# Reading an antibody interface with methylated-DNA--protein-cysteine methyltransferase

Target, methylated-DNA--protein-cysteine methyltransferase: MPKDTFKNSNLSFSEHIYQLLLDVPKGKITTYSALAAAANSRAVRAVGSAMRKNPYPIIVPCHRVIKSNGQIGDYALGGKAIKAKLLQLEGIEVVDGQVQNLAAVLFDFSNR

Starting antibody Fv, with heavy chain (HC) and light chain (LC) each numbered sequentially: VH: EVTLKESGPALVKPTQTLTLTCTFSGFSLDIEYIVVGWIRQPPGKALEWLANILLYNIKEYNPSLKNRLTISKDTSKNQVVLTMTNMDPVDTATYYCARAMSAGIHVWGQGTMVTVSS VL: DIQMTQSPSSLSASVGDRVTITCLASEDIYGFLAWYQQKPGKAPKLLIYAADNLESGVPSRFSGSGSGTDYTLTISSLQPEDFATYYCQQSSDSPFTFGGGTKVEIK

Here is the predicted structure of the unmutated complex.
């Protein structure tokens, strides 16, 4: 995917992030920093804001976005417990809010 | 242009089970992927969240209504159903179905008034 | 459960007034807060989501602010159609509790 698609479109930053996130399939996860980098941006906090205001939860899979250290982070609609349950039902092992085998389940935006 | 409409009885006797149906229309997307909830409002009082249903049949219930609530989704009919057992006069309220987003309720049904009395 | 304390419970104001309504959460809700307007006999209408984001079609005189436990809805210049009851709601953790409401009445 061209790294500068967001720069050359009328899409908002959040809409660009949601488009990138739609590529992350069931059974894979990404991080706030990886999404920012895929959007050719260093605005990691803006990615967090985009997740908080996601108008289409589930369809745009914000539950698949976690912290770089493997902690799942906060989630609306039931908080960390619901986020963990969604990930577990998608085949991601989560123990005490920590994703297991992080490297094995990280989505690679360069190969999409 | 998503619309939601509640249907169910206007009058229920104490101890009976209330069944409410929320029917969705105007969706281009599968209802399976829509977060659906129920909220009620007793006359002249504040709003109270009851339940949500999410993907993978994940369900959340207000713990104050322990074991009285059941929510289910019928994707073939574009419907979500709420049942509430052992109705009491204090449960008299307008019941709304809703589509939730991450940090707010985006679309509300018109609401249906349910009166619980002998 | 996260308690939402909304204040004031009612207020009287004139057209053109600046109106401020506050919600205090019993714990951090991380900006997962919405504001609704409700007129008698009608369903609530979303005004502000995620603390400070204006819903599409809502007039710009409405704004939201706050973080942590303290959140505010502001109406910069009250209009006749703004006389209604306003509710906040947190969506950080279940049960997703509402404030008690603020009735805005004509002075």

All structures and outcomes described here were computed, and none was measured.

## Step 1: HC E60F + HC M101Y + LC G31Q + LC N53W

Together, these edits were predicted to weaken binding greatly, so the starting design remained the running best. HC Glu60 had rested against target Ile82, HC Met101 against target Pro55 and Pro57, and LC Asn53 against target Lys53, while LC Gly31 had only grazed target Arg52. The variant could not be placed reliably on the target. Three new aromatic rings may have crowded the interface, but no single edit could be blamed.

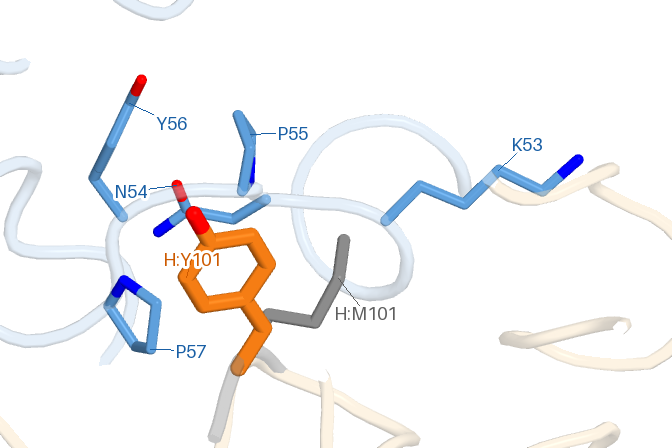
HC M101Y near target Asn54, Pro55 and Pro57, with the old side chain in gray, the new one in orange and target residues in blue. Dashes in these pictures mark polar contacts in a single prediction; the text goes by what most predictions agree on, which may be fewer bonds.

## Step 2: HC Y33W

The predicted effect of HC Y33W was strongly negative, and the edit was dropped. In CDR-H1, Tyr33 had lightly touched the hydrophobic target loop of Pro57, Ile58 and Ile59. Tryptophan gave no dependable binding geometry. Although it suits a nonpolar surface chemically, its larger double ring may not have fitted the available space.

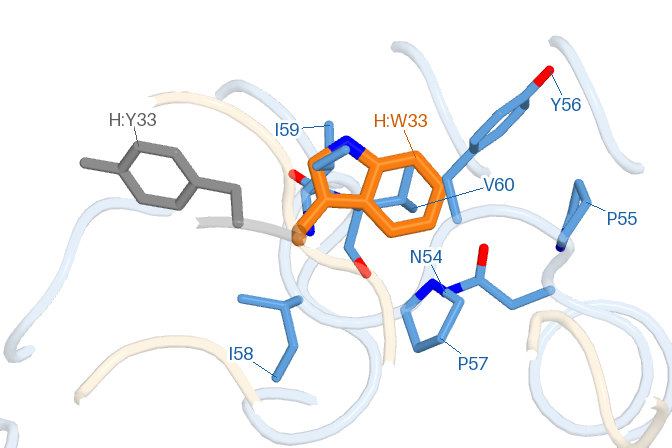
HC Y33W, laid onto the earlier design's pose, beside target Pro57, Ile58 and Ile59.

## Step 3: HC L55W + HC I58E + LC S91L + LC F96M

This variant was predicted to bind far more weakly than the running best and was discarded. HC Leu55 had lain against target Ile58, and HC Ile58 against Lys85, Leu86 and Leu89 of a target helix. LC Ser91 had shared a backbone hydrogen bond with target Leu77, while LC Phe96 had covered target Leu77 and Gly78.

The new contacts were too uncertain to read. A charged glutamate beside the helix's leucines was one plausible cost, since burying a charge strips away its water, but the other edits could have mattered as much.

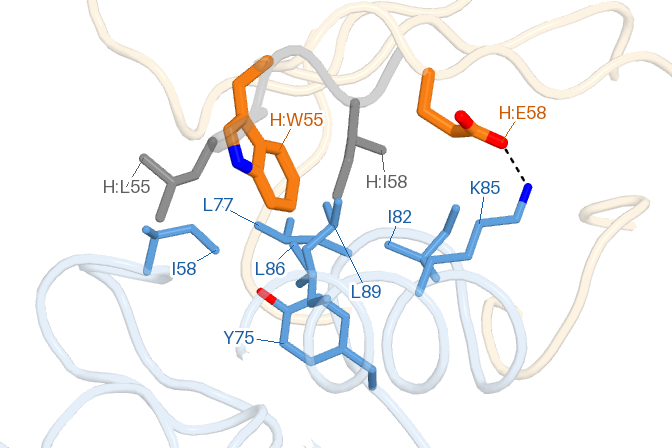
HC I58E and HC L55W with target Ile58, Lys85, Leu86 and Leu89.

## Step 4: HC S102V

HC S102V was predicted to be very harmful and was not kept. From CDR-H3, Ser102 had hydrogen-bonded to the backbone of target Asn54 through both its own backbone and its side chain. With valine, no convincing complex emerged. Valine lacks the hydroxyl and branches close to the main chain, so it probably removed a polar contact while adding bulk in a tight spot.

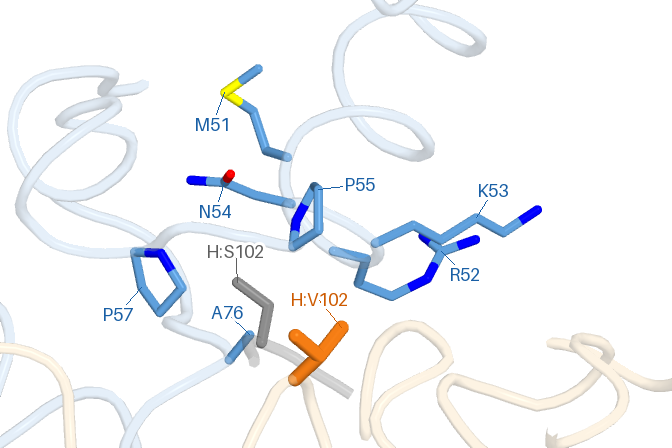
HC S102V beside target Lys53, Asn54 and Pro55.

## Step 5: HC Y33G + HC L54F + HC L55D + HC R99Q

The predicted effect of this set was negative, leaving the running best unchanged. HC Tyr33 had skimmed target Pro57 to Ile59, and HC Leu54 had skimmed target Leu77 and Ile82. Firmer contacts had joined HC Leu55 to target Ile58 and HC Arg99 to target Tyr56. The variant's placement was uncertain. Removing a ring and introducing aspartate beside a hydrophobic loop may both have contributed.

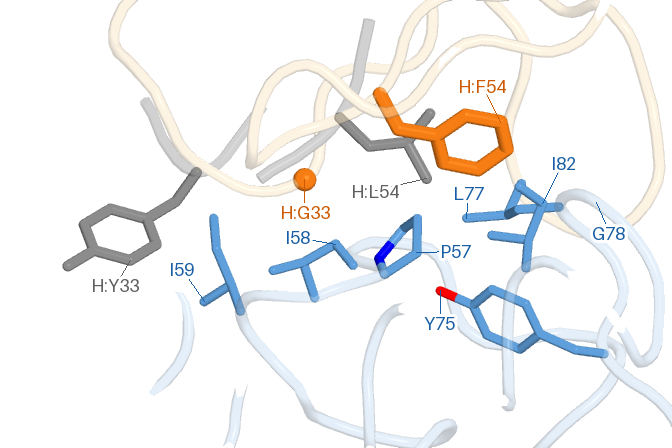
HC L54F and HC Y33G with target Pro57, Ile58, Ile59, Leu77 and Ile82.

## Step 6: HC L55V + HC R99T + LC G31K + LC S91N

These edits were predicted to be harmless overall, but brought no clear gain and were not carried forward. HC Val55 kept the contact with target Ile58, suggesting that a smaller aliphatic side chain could serve there. HC Thr99 lost arginine's contact with target Tyr56, whereas LC Lys31 lay more fully against target Arg52 than glycine had.

LC Asn91 only brushed target Ala76 and Leu77, giving up the backbone hydrogen bond to the latter. The bond between the backbones of HC Ser102 and target Asn54 also disappeared. Either the lost contacts were dispensable or gains elsewhere offset them.

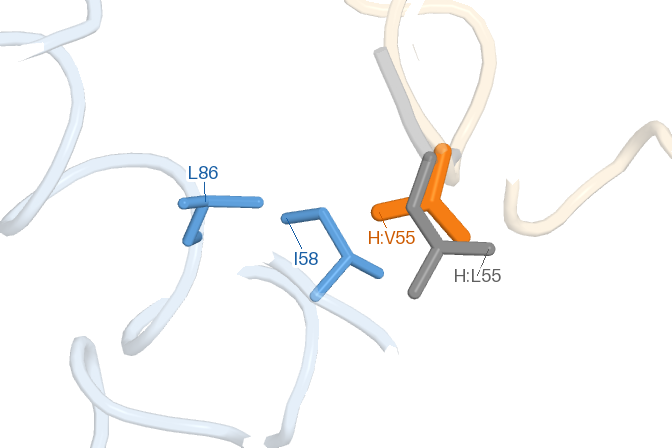
HC L55V with target Ile58 and Leu86.

## Step 7: LC G31L

On its own, LC G31L was predicted to weaken binding, and it was set aside. Glycine had made marginal contact with target Arg52, and the leucine variant had no trustworthy pose. Size alone seemed an unlikely cause, because lysine had been accommodated in step 6, albeit alongside other edits. A wholly nonpolar side chain may have been a poor match for this charged spot.

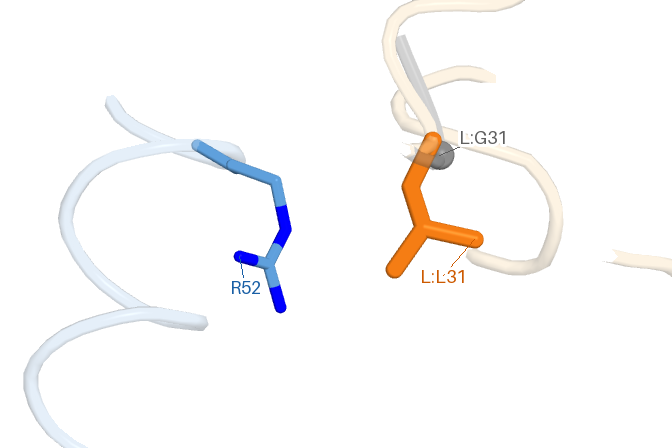
LC G31L beside target Arg52.

## Step 8: HC L29F + HC N52D + LC S91Q + LC S92D

This combination was predicted to be harmful, and the running best stood. HC Leu29 had leaned on target Ile59. The other positions surrounded target Leu77: HC Asn52 had touched it lightly, LC Ser91 had bonded to its backbone, and LC Ser92 had grazed target Tyr75, Gly78 and Gly79. No reliable new contacts were available. Two aspartates near this uncharged loop might have been costly, though neither was tested alone.

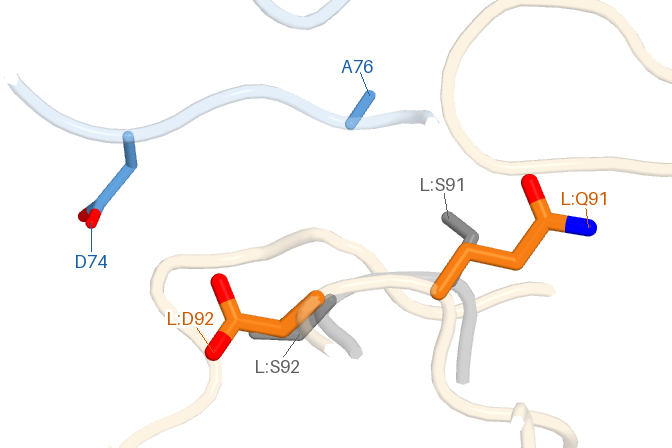
LC S92D and LC S91Q with target Asp74 and Ala76.

## Step 9: HC L29G + HC L55Y + LC Y30F + LC S91R

Much weaker binding was predicted for this variant, and none of its edits was retained. HC Leu29 and Leu55 had met target Ile59 and Ile58, respectively. LC Tyr30 had just reached target Arg52, and LC Ser91 had bonded to the backbone of target Leu77.

The new complex was poorly defined. Glycine removed a hydrophobic side chain, while tyrosine and arginine may have overfilled positions where the smaller valine and asparagine had been tolerated in step 6.

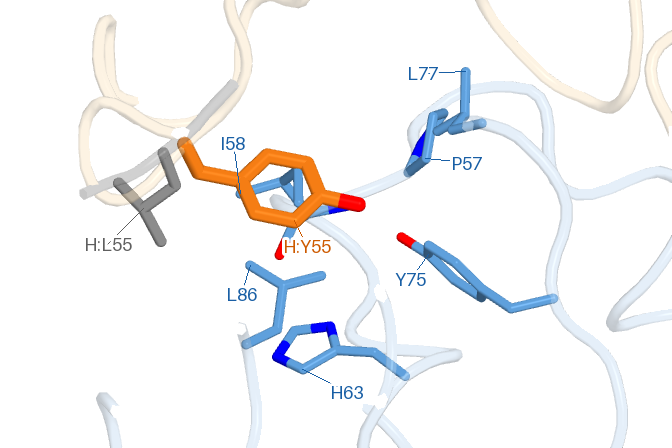
HC L55Y, laid onto the earlier design's pose, among target Pro57, Ile58, Leu77 and Leu86.

## Step 10: LC Y30S

LC Y30S was predicted to be helpful, and this variant became the running best. Tyrosine had made only glancing contact with target Arg52. Serine kept a light touch there and added another with target Asp74. A small polar residue may have suited these charged neighbours better than an underused ring, although such faint contacts did not fully explain the gain.

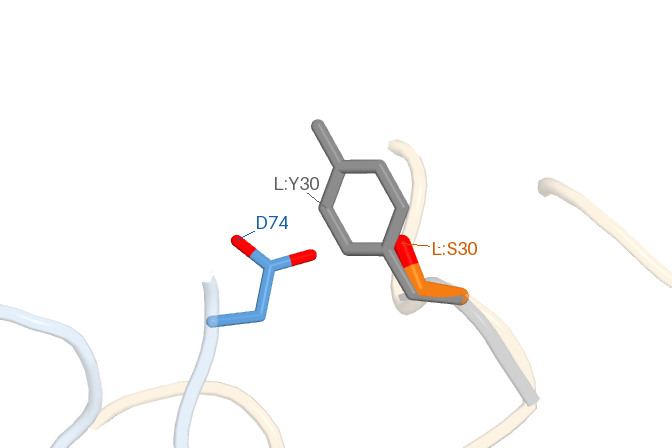
LC Y30S beside target Asp74.

## Step 11: HC Y56F + HC I58Q + HC A100M + LC D93S

Added to the design carrying LC Y30S, these edits had a large negative predicted effect and were dropped. HC Tyr56 had nestled against target Lys26, Leu86, Leu89 and Glu90, hydrogen-bonding to the last, while HC Ile58 had covered target Lys85, Leu86 and Leu89. HC Ala100 had brushed target Pro57 and Leu77, and LC Asp93 had brushed target Gly78.

The variant found no well-defined position. Losing the tyrosine hydroxyl and making HC position 58 polar could have loosened the hold on the helix, but the edits were not separated.

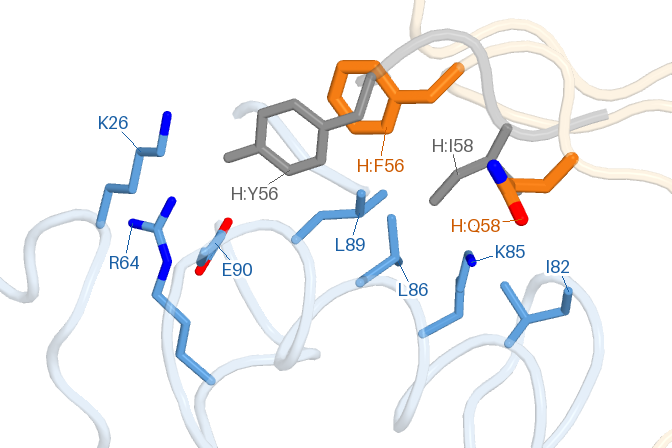
HC Y56F and HC I58Q with target Lys26, Lys85, Leu86, Leu89 and Glu90.

## Step 12: HC Y56Q + HC A103E + LC N53D + LC F96M

This set was predicted to weaken binding sharply and was not adopted. It removed the HC Tyr56 ring from target Leu86 and Leu89, and the LC Phe96 ring from target Leu77 and Gly78. It also put acids where HC Ala103 had grazed target Arg52 and LC Asn53 had met target Lys53. Those charge pairings looked attractive, but without a credible pose there was no evidence that either formed.

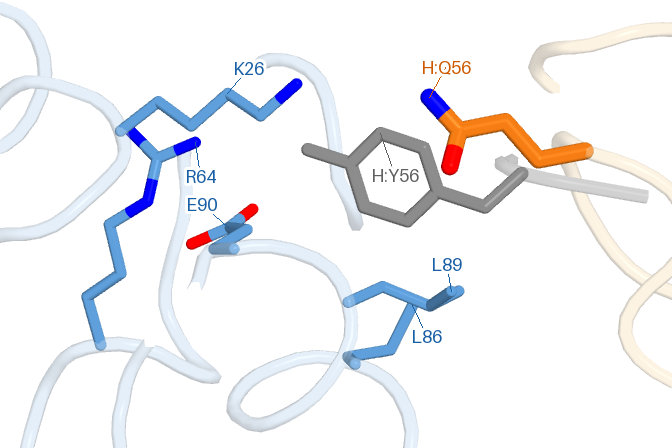
HC Y56Q with target Lys26, Leu86, Leu89 and Glu90.

## Step 13: HC A103D

With HC A103D alone, the design was predicted to bind far more weakly, so alanine stayed. Ala103 in CDR-H3 had been at the edge of contact with target Arg52, and aspartate left the pose unresolved. As may also have happened with glutamate in step 12, the acid perhaps lacked room or lost its water without reaching the arginine. A nearby opposite charge did not guarantee a salt bridge.

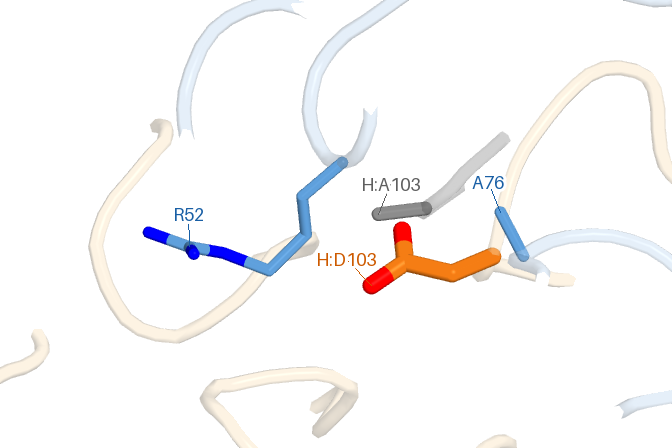
HC A103D with target Arg52 and Ala76.

## Step 14: HC Y56K

The edit HC Y56K was predicted to be highly harmful and was rejected. Tyrosine had offered a broad ring to target Leu86 and Leu89 and a hydrogen bond to target Glu90. Lysine could in principle pair with that glutamate, but no dependable arrangement appeared. Lost ring packing or repulsion from target Lys26 may have outweighed any attraction.

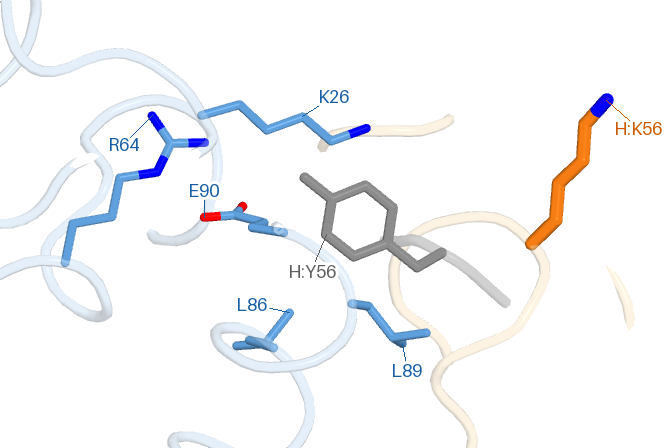
HC Y56K, laid onto the earlier design's pose, near target Lys26, Leu86, Leu89 and Glu90.

## Step 15: LC N53F

LC N53F had a negative predicted effect, and the running best was kept. In CDR-L2, Asn53 had sat against target Lys53, whereas phenylalanine's contacts could not be established. Its ring is bulkier and offers no oxygen to a lysine amino group, which may have made it a poorer partner.

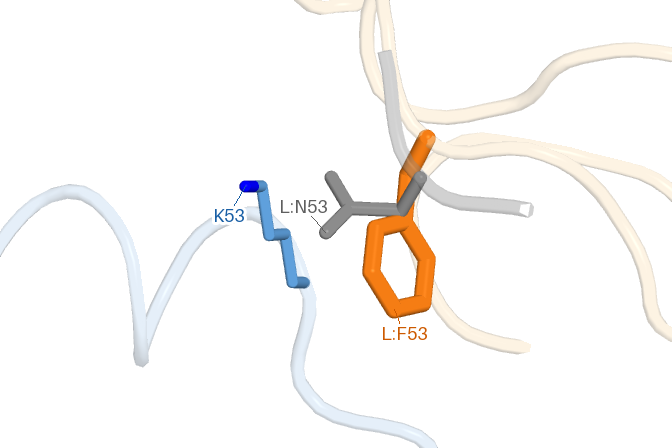
LC N53F beside target Lys53.

## Step 16: HC Y33N + HC L55P + HC Y56N + HC I58M

These edits were predicted to weaken binding severely, and none was carried forward. In the running best, HC Tyr33 and Leu55 had pressed on target Ile59 and Ile58, respectively, while HC Tyr56 and Ile58 had shared target Leu86 and Leu89. The variant could not be positioned with any assurance. Replacing two rings with asparagines probably reduced hydrophobic coverage, and proline may have distorted CDR-H2.

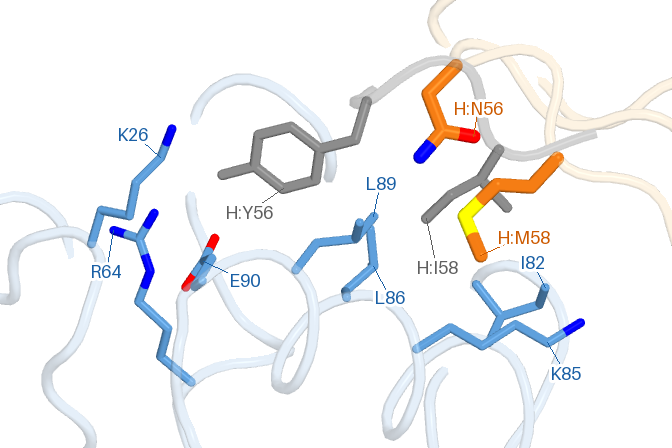
HC I58M and HC Y56N with target Ile82, Lys85, Leu86, Leu89 and Glu90.

## Step 17: HC V35L + HC K59E + LC G31E + LC F32I

This variant was predicted to bind more tightly and became the running best, its edits joining LC Y30S. HC Leu35 kept valine's contact with target Leu77. HC Lys59 and LC Gly31 had lacked stable target contacts, but now the backbone of HC Glu59 hydrogen-bonded to target Lys85, and LC Glu31 formed a salt bridge with target Arg52. LC Ile32 retained phenylalanine's contacts with target Arg52 and Ala76 and also reached target Asp74.

Unedited positions changed too. HC Leu54 settled against target Ile58, HC Ile58 reached target Ile82, and HC Ala103 gained a backbone-to-backbone hydrogen bond with target Ala76. HC Tyr56 lost its contacts with target Lys26 and Leu86 and its hydrogen bond to target Glu90, so these were apparently dispensable in this arrangement. The salt bridge was an appealing explanation for the gain, but no edit was isolated.

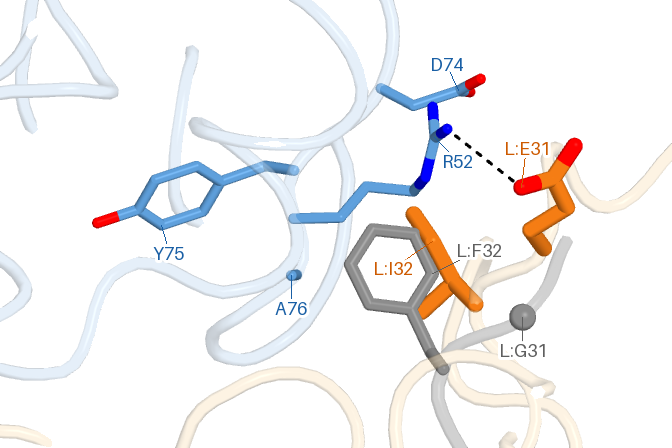
LC F32I and LC G31E with target Arg52, Asp74, Tyr75 and Ala76.

## Step 18: LC N53S

LC N53S was predicted to strengthen binding and was added to the running best. Serine preserved asparagine's contact with target Lys53 and added a hydrogen bond to it, although the backbone of LC Ser30 lost a hydrogen bond to target Arg52. Set beside phenylalanine in step 15, this suggested that a compact, neutral hydrogen-bonding side chain suited the position.

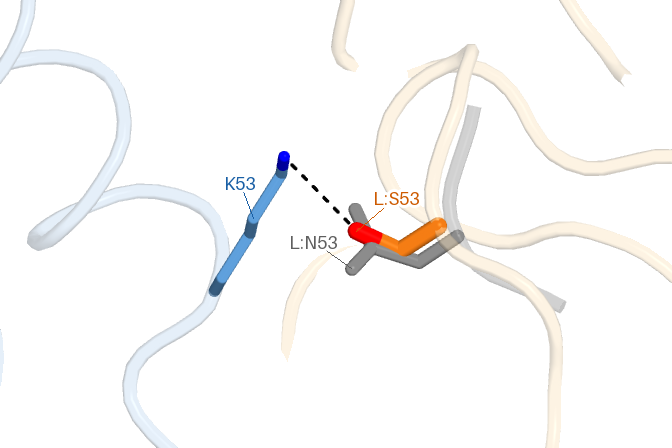
LC N53S beside target Lys53.

## What the predictions favored

The best design overall carried HC V35L + HC K59E + LC Y30S + LC G31E + LC F32I + LC N53S. It was predicted to bind far more tightly than the start, with moderate confidence in its modelled interface.

Final sequence: VH: EVTLKESGPALVKPTQTLTLTCTFSGFSLDIEYILVGWIRQPPGKALEWLANILLYNIEEYNPSLKNRLTISKDTSKNQVVLTMTNMDPVDTATYYCARAMSAGIHVWGQGTMVTVSS VL: DIQMTQSPSSLSASVGDRVTITCLASEDISEILAWYQQKPGKAPKLLIYAADSLESGVPSRFSGSGSGTDYTLTISSLQPEDFATYYCQQSSDSPFTFGGGTKVEIK

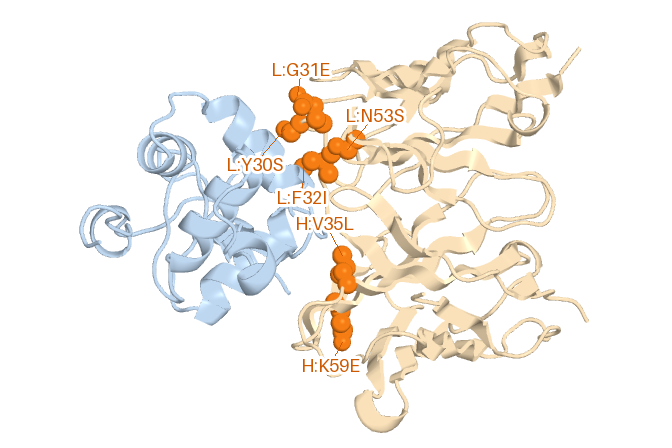
The whole final complex, with the target in pale blue, the binder in pale orange and side chains that differ from the start as orange spheres.

Around the target's charged residues, the predictions favored well-placed polar partners. LC Ser30 hydrogen-bonded to target Asp74, LC Glu31 paired with target Arg52, and aliphatic LC Ile32 lay against both target residues. Target Lys53 was held by a salt bridge from LC Asp52, a hydrogen bond from LC Ser53, and packing from LC Tyr49 and Ala50. In CDR-H3, small residues were favored, with Ser102 and Ala103 bonding to the target backbone at Asn54 and Ala76.

Elsewhere, the predictions favored mostly hydrophobic coverage: HC Tyr33 and Leu54 on the target loop bearing Ile58, HC Leu35 on target Leu77, LC Phe96 over target Gly78 and Gly79, and HC Ile58 on target Ile82, Lys85 and Leu89.

The clearest things to avoid came from single edits. Tryptophan at HC 33, lysine at HC 56, valine at HC 102 and aspartate at HC 103 carried large predicted penalties, and leucine at LC 31 and phenylalanine at LC 53 were also unfavorable. Overall, the predictions favored keeping the hydrophobic patches covered, keeping HC 102 and 103 small, and meeting the target's charges with serines and suitably placed acids on the light chain.